Target, a HIT family protein from Betaproteobacteria (the sequence may be one domain of it): MNNKEATCELCDQDGGEVIFRNDFLRVVLVKDADYPGFCRVICNAHIAEMTDLEIHQRSNMMMTVCKVEQALREVLQPDKINLASLGNMTPHLHWHVIPRFEYDKHFPQPIWGVAQREGKSLLPLDWRSRVIKNIVTQLSISVAPI
Starting binder, an 82-residue minibinder: GLTKEQKQKMMAIALVIAQVLPNPKEKKEFIENMQEAVKTSTIASELEEAIKPAKAILRKNGLDQFAEVLESVVEDYKKAEQ

The two are predicted to dock like this:
Amino acid sequence: MNNKEATCELCDQDGGEVIFRNDFLRVVLVKDADYPGFCRVICNAHIAEMTDLEIHQRSNMMMTVCKVEQALREVLQPDKINLASLGNMTPHLHWHVIPRFEYDKHFPQPIWGVAQREGKSLLPLDWRSRVIKNIVTQLSISVAPI
Amino acid sequence: GLTKEQKQKMMAIALVIAQVLPNPKEKKEFIENMQEAVKTSTIASELEEAIKPAKAILRKNGLDQFAEVLESVVEDYKKAEQ
């Protein structure tokens, strides 16, 4: 499998608004009015499975997922975080990191399941800027000082 | 005034933000502008003025949300000085 696949959406597009990028992965904020704070952690290369990664890359991917989760919890105080890789439609390694609220459209179902209600948002208007700031801050912890 | 820890944190955040800039020359320029701003500023209001060239690079690239992150961190530092 090559490092780029011409028909792969995550090879051709970022998969959301990029808030962090390095040579290995990117973190994006998904534009979804029903699920504020929905993030993806996406492997830059067209690699299908976690076990196709070297061990240090697996650790780096999961550490990043956990830092994104922590940042979302601190800012949004969701009732739950859902972590899911999946990838049946797009077999390019990525993790969904999804803040869940009991009032959201699908709770307690997965966001891809049967809608339970219309959903609503009780978040302050500045939630997006606060999420971006906190994710950037969490991911900066291991950057060398000046 | 600005502490060593605040300067280190601002620079660490800048290095994370720099990675989203696609152009290597602009990435280098952004990093250098932030390094100079952190080096020369002694209080938060000086840092606020000094980061304007770096913020301009971000806004030129449609990365306004990251310019706002830098502004928010400076605001935190202003509050800490009060």

Every structure and every effect described here is computed, with the mutants modelled and then scored at the interface; nothing has been measured in a laboratory.

## K9Q and V20S

The first mutant carries two mutations in helix 1 of the binder, K9Q and V20S. It is superior to the starting design by the score, a plain gain, and becomes the template.

Lys9 touches the target's Thr137 only lightly, and Gln9 does the same. Val20 lies loosely against a strand of the target, near Val18, Ile19, Phe20 and Arg21, whereas Ser20 keeps only a light contact with Arg21. Elsewhere, the binder's Gln65 loses its hydrogen bond to the target's Glu17. The gain therefore comes with fewer contacts, not more. One possible reason is that a small polar side chain suits the surroundings of Arg21 better than a greasy one, but the two mutations are not separated.

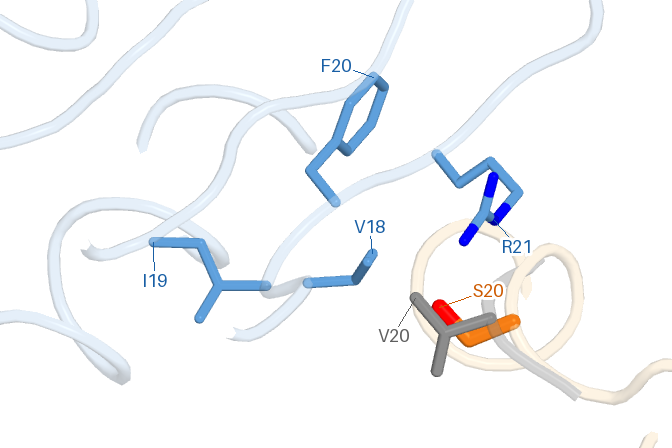
Close-up of V20S, with the old side chain in gray, the new one in orange and the target's Val18, Ile19, Phe20 and Arg21 in blue. Dashes in these pictures mark polar contacts in a single prediction; the text follows the consensus of the predictions, so the two can differ.

## Q8M

Q8M swaps a polar side chain for a greasy one of similar length near the start of helix 1. Predicted affinity is essentially unchanged, and the template stays as it is.

In the template, Gln8 rests against the target's Pro145, close to the end of the target chain. Met8 has no lasting contact with the target at all. Since losing the contact costs almost nothing, it probably contributes little to the predicted binding.

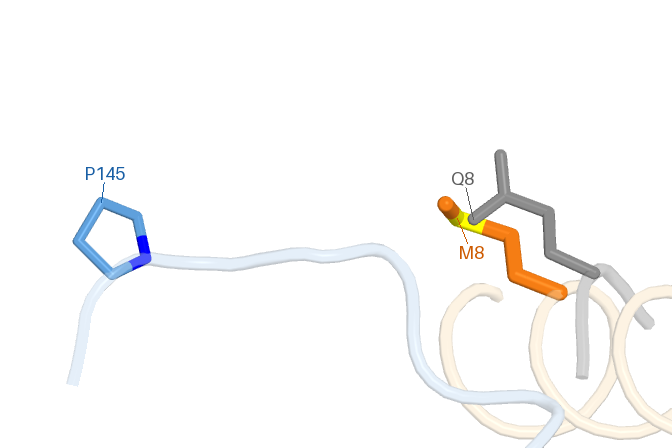
Close-up of Q8M beside the target's Pro145.

## Q19E

Q19E, near the end of helix 1, replaces a neutral side chain with a negatively charged one of nearly the same size. The calculation neither favors nor disfavors it to any real degree, so the template is kept.

Gln19 grazes the target's Arg21 and Asn22. Glu19 sits more firmly against Asn22 but shows no contact with Arg21. A negative charge near an arginine might be expected to help, yet no salt bridge appears in the model, which may be why nothing is gained.

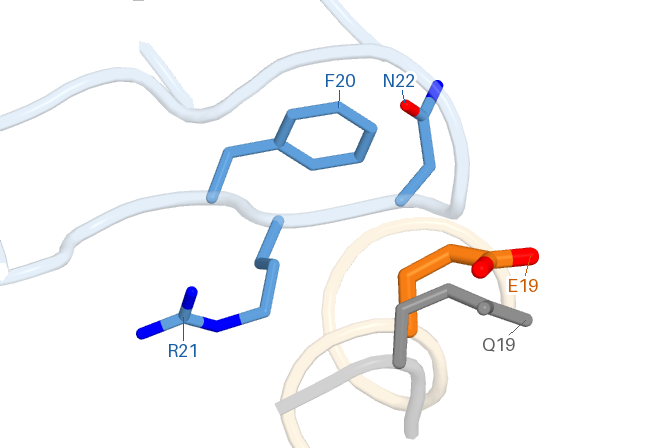
Close-up of Q19E near the target's Phe20, Arg21 and Asn22.

## I13V and V69D

This mutant pairs I13V in helix 1 with V69D in helix 4. It is a far poorer predicted binder than the template, which is retained.

Ile13 lightly touches the target's Val136, Thr137 and Ser140, and Val69 packs against Ile132 and Lys133. The mutant is not placed reliably on the target, so its new contacts cannot be read. The likelier culprit is V69D, because it puts a charge where a greasy side chain had been resting on Ile132. Still, the pair was only tried together.

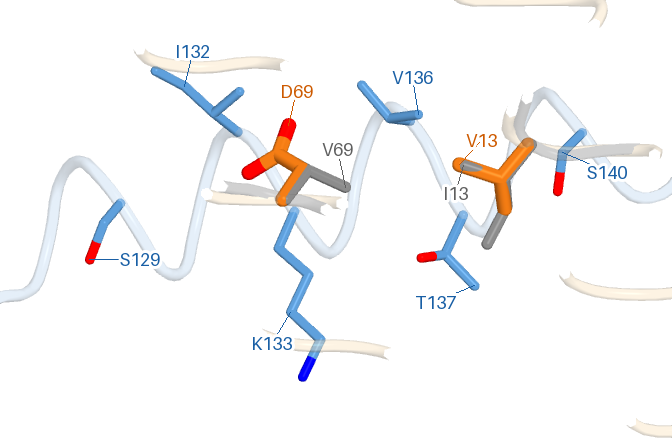
Close-up of V69D and I13V, laid onto the earlier design's pose, with the target's Ser129, Ile132, Lys133, Val136, Thr137 and Ser140.

## A12V

A12V adds a little greasy bulk to one of the smallest side chains in helix 1. The mutation is strongly disfavored by the calculation, and the template does not change.

Ala12 sits directly against the target's Ser140. With Val12, the model no longer settles on a dependable arrangement, so there are no new contacts to compare. Because this mutation stands alone, the loss belongs to it. The probable reason is size: a side chain already touching the target has little room to grow.

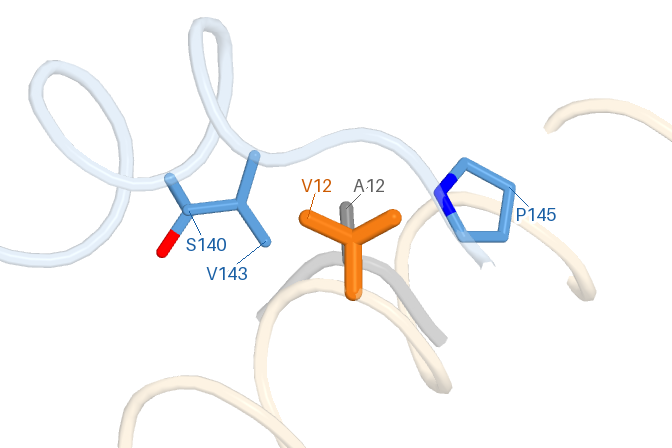
Close-up of A12V near the target's Ser140, Val143 and Pro145.

## V69E and V73D

Here two valines of helix 4 become acidic, through V69E and V73D. Predicted affinity falls sharply, and the earlier template remains.

Val69 packs on the target's Ile132 and Lys133, while Val73 makes slight contact with Lys133. On paper, acids near a lysine look attractive. However, the model finds no trustworthy placement for this mutant, so no salt bridge can be claimed. A charge at position 69 would also have to sit near Ile132, which may outweigh any attraction to Lys133. Which mutation does more harm is not known.

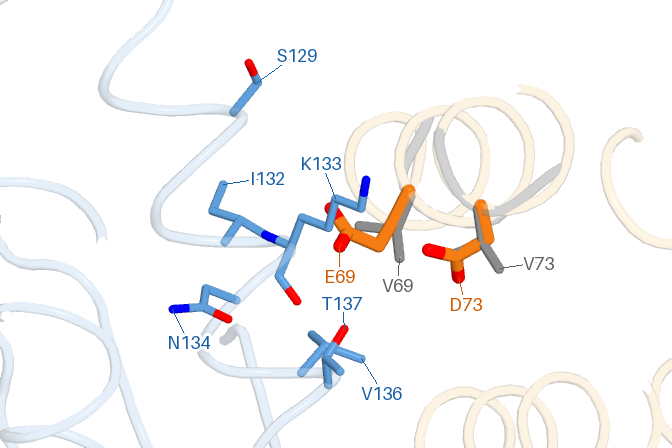
Close-up of V69E and V73D, laid onto the earlier design's pose, with the target's Ser129, Ile132, Lys133, Asn134, Val136 and Thr137.

## V16Y and S20E

V16Y and S20E both enlarge side chains in helix 1, one with an aromatic ring and the other with a charged group. The mutant is far inferior by the score and is not carried forward.

Val16 is well buried in the template, against the target's Phe20, Val136, Ser140 and Val143. Ser20 only brushes Arg21. The mutant's position on the target is too uncertain to interpret. Tyr is much larger than Val, so crowding at position 16 is a reasonable suspicion, though S20E may share the blame.

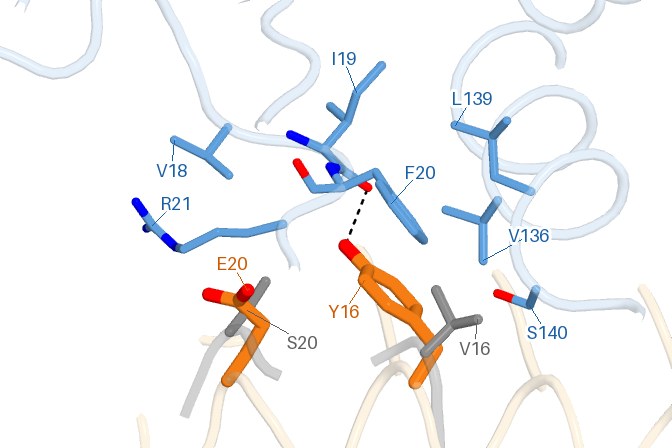
Close-up of V16Y and S20E, with the target's Val18, Ile19, Phe20, Arg21, Val136, Leu139 and Ser140.

## F66W

F66W exchanges one aromatic side chain in helix 4 for a larger one. It is predicted to diminish binding greatly, and the template holds its place.

Phe66 packs between the target's Ile19, on a strand, and Val136, on a helix. Trp66 would offer more greasy surface, yet the modelled complex loses its well-defined pose. As the only mutation here, F66W accounts for the drop. The greater bulk of Trp is the simplest explanation.

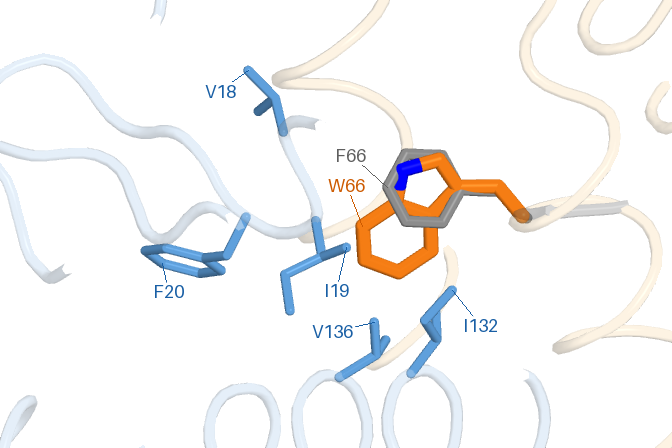
Close-up of F66W, laid onto the earlier design's pose, with the target's Val18, Ile19, Phe20, Ile132 and Val136.

## I13L

I13L keeps the same atoms but moves the branch in the side chain, midway along helix 1. The mutant is a poorer predicted binder by a plain margin, and the template is unchanged.

Ile13 only skims the target's Val136, Thr137 and Ser140. Leu13 packs more closely on Val136 and Thr137. Other contacts improve as well: Gln19 now rests on Asn22, and the side chain of Gln65 hydrogen-bonds to the backbone of Val18. The contacts therefore do not explain the result, and it is a useful reminder that more contacts need not mean a better score.

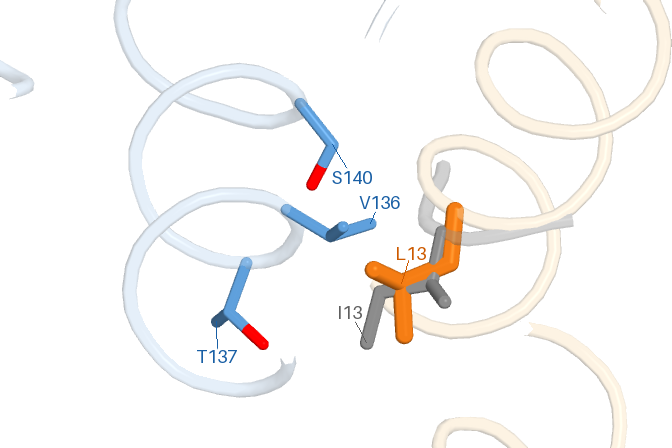
Close-up of I13L beside the target's Val136, Thr137 and Ser140.

## Q35K and R59K

This mutant combines Q35K in helix 2 with R59K in helix 3. It scores about level with the template, which is kept.

Neither Gln35 nor Arg59 has a steady contact with the target, and neither do the lysines that replace them. The first mutation adds a positive charge and the second preserves one. With both sites away from the interface, little effect on predicted binding is to be expected.

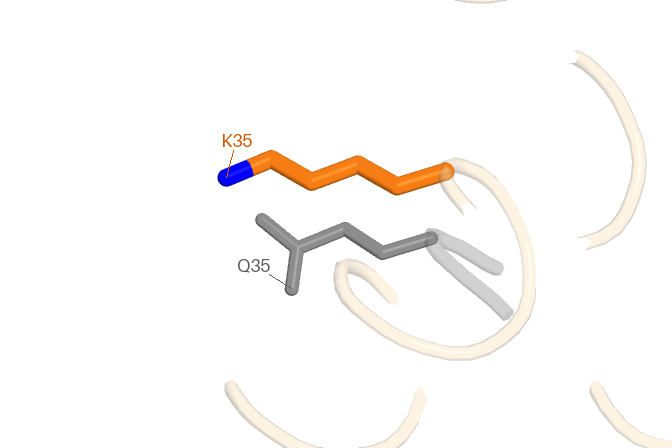
Close-up of Q35K, where no target residue is close enough to be drawn.

## M11I and F66M

M11I changes one greasy side chain of helix 1 for another, and F66M replaces an aromatic ring in helix 4 with a slimmer, flexible chain. Together they are predicted to boost binding by a large margin, and this mutant is the new template.

Met11 barely reaches the target's Pro145, and Ile11 does not hold any contact. Phe66 packs on Ile19 and Val136, while Met66 keeps only Val136. The binder's Leu15 also loses Val143, and Val69 loses Ile132. In return, Gln19 now packs on Phe20 and Asn22 and hydrogen-bonds to Asn22. Perhaps the slimmer Met66 lets the binder settle differently, but the calculation does not divide the gain between the two mutations.

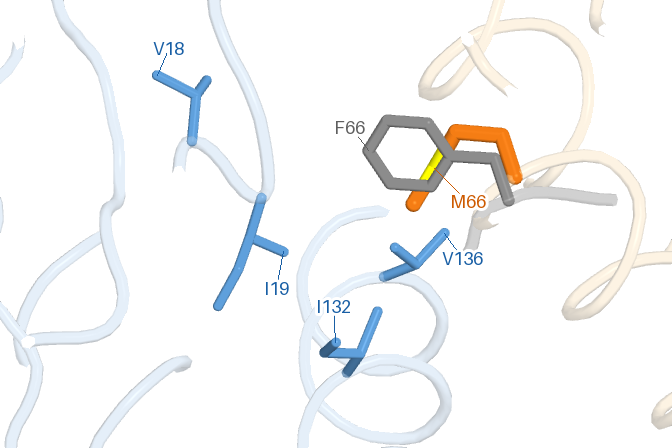
Close-up of F66M with the target's Val18, Ile19, Ile132 and Val136.

## S72T

S72T adds a single methyl group to a small polar side chain in helix 4. The calculation disfavors it heavily, leaving the template in place.

Ser72 both packs on the target's Lys133 and hydrogen-bonds to it. Thr72 still packs there, but the hydrogen bond is gone. Several contacts appear in exchange: Gln65 with Glu17, Met66 with Ile19, and Val73 with Lys133. Ala12, meanwhile, leaves Ser140. The lost hydrogen bond is a plausible reason for the fall, although it seems a small change for so large an effect.

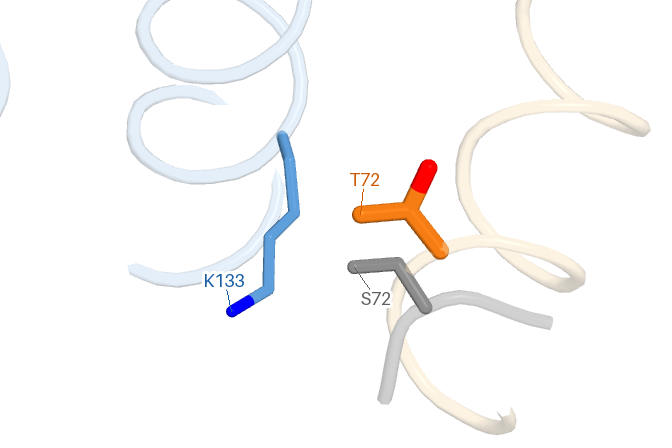
Close-up of S72T beside the target's Lys133.

## I13S and Q19H

I13S and Q19H both lie in helix 1, the first replacing a greasy side chain with a small polar one, the second a polar chain with a ring. This mutant is much inferior by the score, and the template stands.

Ile13 makes light contact with the target's Val136, Thr137 and Ser140. Gln19 is more engaged, packing on Phe20 and Asn22 and hydrogen-bonding to Asn22. No reliable pose emerges for the mutant, so it is unclear whether His19 could replace any of this. Ser13 offers much less greasy surface to Val136, which may contribute, but the two effects cannot be told apart.

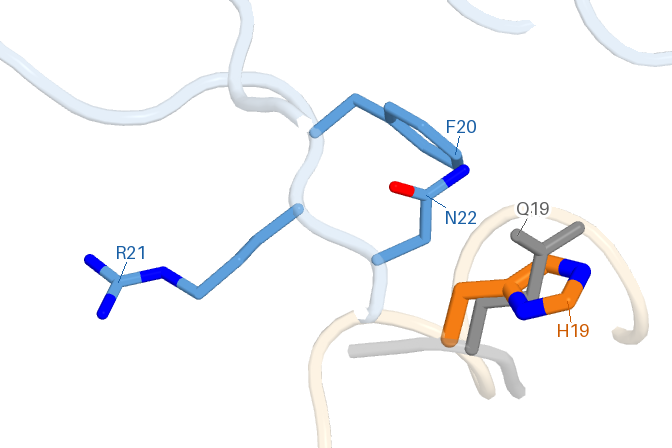
Close-up of Q19H near the target's Phe20, Arg21 and Asn22.

## S72Q

S72Q returns to position 72 in helix 4, this time with a longer polar side chain. Predicted affinity falls plainly, though not drastically, and the template carries on.

Gln72 still packs on the target's Lys133 but, like Thr72, lacks the hydrogen bond that Ser72 makes. Gln is able to form hydrogen bonds, so being polar is evidently not enough. The small size of Ser may be what suits this spot.

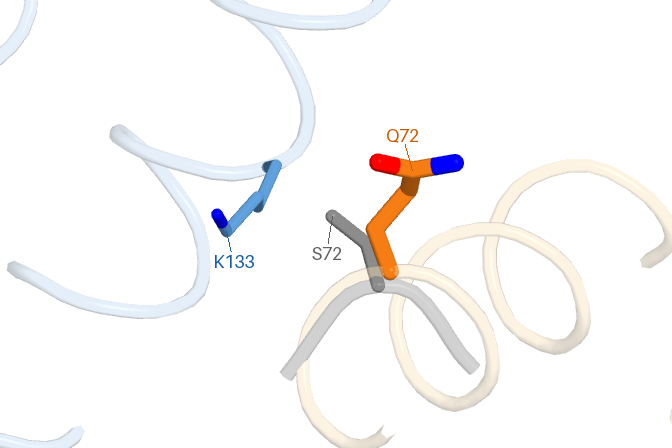
Close-up of S72Q beside the target's Lys133.

## V16L and V69T

V16L lengthens a greasy side chain in helix 1, while V69T makes one in helix 4 more polar at almost the same size. The pair makes for a far poorer predicted binder, and the template is not replaced.

In the current template, Val16 packs on the target's Phe20, Leu139 and Ser140, and Val69 on Lys133 and Val136. The mutant has no dependable pose from which to read new contacts. Thr69 would bring a polar group up to Val136, a likely penalty, but the extra length of Leu16 could matter just as much.

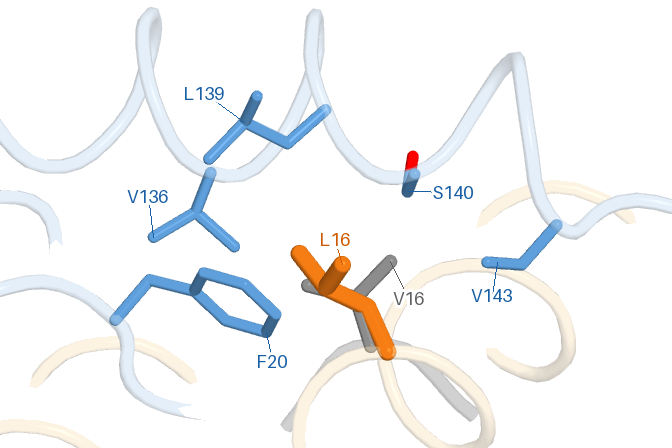
Close-up of V16L with the target's Phe20, Val136, Leu139, Ser140 and Val143.

## S20D and Q65I

S20D introduces a negative charge in helix 1, and Q65I turns a polar side chain in helix 4 into a greasy one. The mutant is predicted to bind far less well, so the template remains.

By now the side chain of Ser20 hydrogen-bonds to the backbone of the target's Arg21, and Gln65 hydrogen-bonds to Glu17. The mutant's pose is too unsure to show what becomes of either bond. The side chain of Ile cannot hydrogen-bond, so the link to Glu17 could not survive in its present form. How much S20D adds to the damage is open.

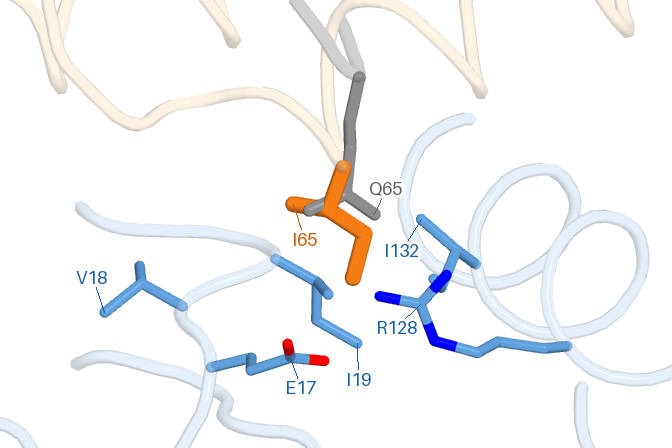
Close-up of Q65I with the target's Glu17, Val18, Ile19, Arg128 and Ile132.

## Q65H

Q65H places a ring that can still hydrogen-bond at the same position in helix 4. This mutant is a better predicted binder by a plain margin and takes over as the template.

Gln65 hydrogen-bonds to the target's Glu17. His65 gives that up, but its side chain hydrogen-bonds to the backbone of Ile19 and also packs on Ile19. Met66 gains contact with Phe20, while Ala12 loses its close packing on Ser140. With only one mutation, the gain can be assigned to it. His probably helps by combining a polar group with a flat ring that can rest on a greasy neighbor.

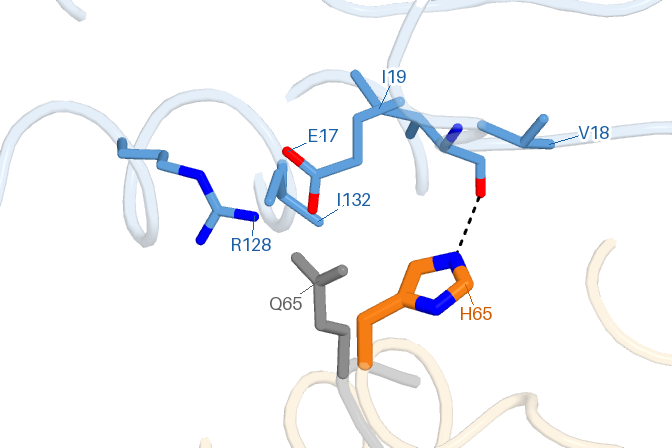
Close-up of Q65H with the target's Glu17, Val18, Ile19, Arg128 and Ile132.

## Q19K and H65S

Q19K puts a positive charge near the end of helix 1, and H65S shrinks the side chain at position 65 in helix 4. Predicted affinity drops steeply, and the template is preserved.

Gln19 packs on the target's Phe20 and Asn22 and hydrogen-bonds to Asn22. His65 holds Ile19 through both packing and a hydrogen bond to its backbone. The model gives no firm placement for the mutant. Lys19 would bring a positive charge close to the target's own Arg21, which may be unfavorable, but the smaller Ser65 could be equally to blame.

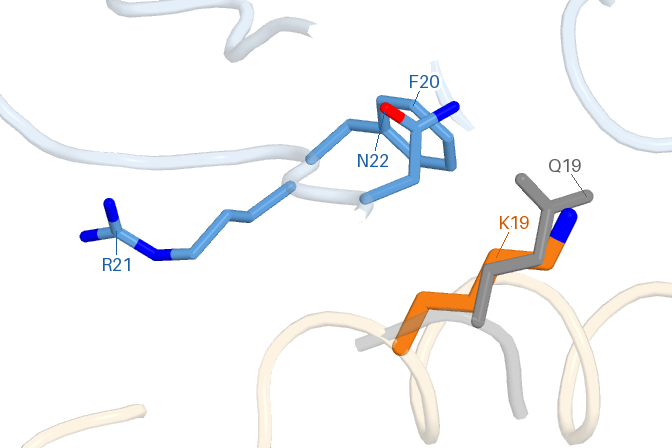
Close-up of Q19K near the target's Phe20, Arg21 and Asn22.

## A12Y and M66Y

A12Y and M66Y each introduce a tyrosine, one in helix 1 and one in helix 4. By the score this mutant is far inferior, and the template stays.

Ala12 now touches the target's Ser140 only lightly, and Met66 packs on Phe20 and Val136. No confident arrangement is found with the two tyrosines. Tyr is far larger than Ala, so crowding against the target is the natural suspicion, with the share due to M66Y unknown.

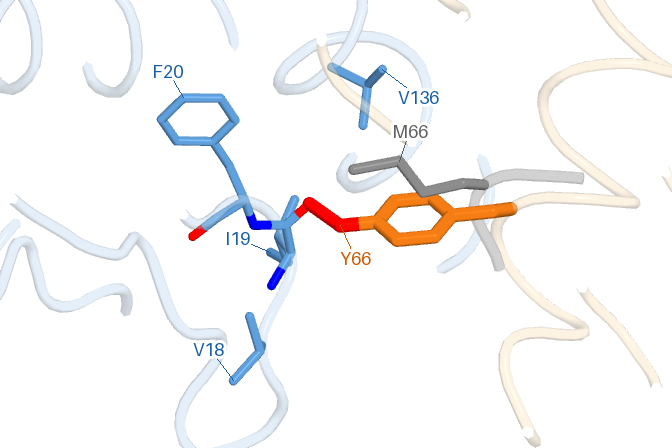
Close-up of M66Y with the target's Val18, Ile19, Phe20 and Val136.

## The final design

The best design overall is the Q65H mutant, which carries K9Q, M11I, V20S, Q65H and F66M. It is far superior to the starting design by the score, and its interface is modelled with confidence.

Final binder: GLTKEQKQQMIAIALVIAQSLPNPKEKKEFIENMQEAVKTSTIASELEEAIKPAKAILRKNGLDHMAEVLESVVEDYKKAEQ

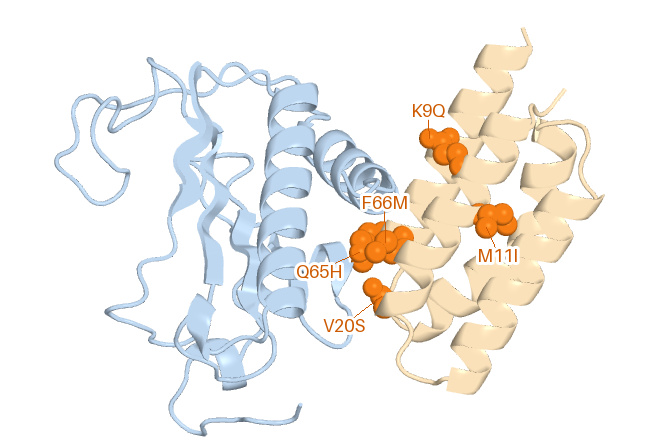
The whole final complex, with the target in pale blue, the binder in pale orange and the side chains that differ from the start shown as orange spheres.

## What this target wants from a binder

The predictions favor a binder that lays two helices across a strand of the target (Val18 to Arg21, with Asn22 just beyond) and a helix (Ile132 to Ser140).

The greasy core calls for modest side chains. Val16 packs on Phe20, Leu139 and Ser140, and Val69 on Lys133 and Val136. Every mutant that changes either one scores far worse, though always with a second mutation present. Ile13 is best left alone, since even Leu is inferior there. Ala12 should stay small: Val alone is strongly disfavored. At position 66, Trp is strongly disfavored in place of Phe, while Met arrives with a large gain shared with M11I.

The polar positions need a precise match. Ser72 hydrogen-bonds to Lys133, and neither Thr nor Gln replaces it. His65 is the preferred choice for holding Ile19. Ser20 reaches the backbone of Arg21, and both mutants with an acid there fail, again in company. Gln19 serves Phe20 and Asn22; Glu was neutral there in an earlier template, while His and Lys appear only in failing pairs. Asp76 forms a salt bridge with Lys133 and Ile17 packs on Val136, but neither was varied, so their importance is untested.

The predictions advise against adding bulk where a side chain already meets the target, and against placing charge in the greasy core, even with a lysine nearby. Positions 8, 35 and 59 seem tolerant, so changes there are unlikely to gain much. Finally, contacts alone are an imperfect guide: I13L adds some and still loses.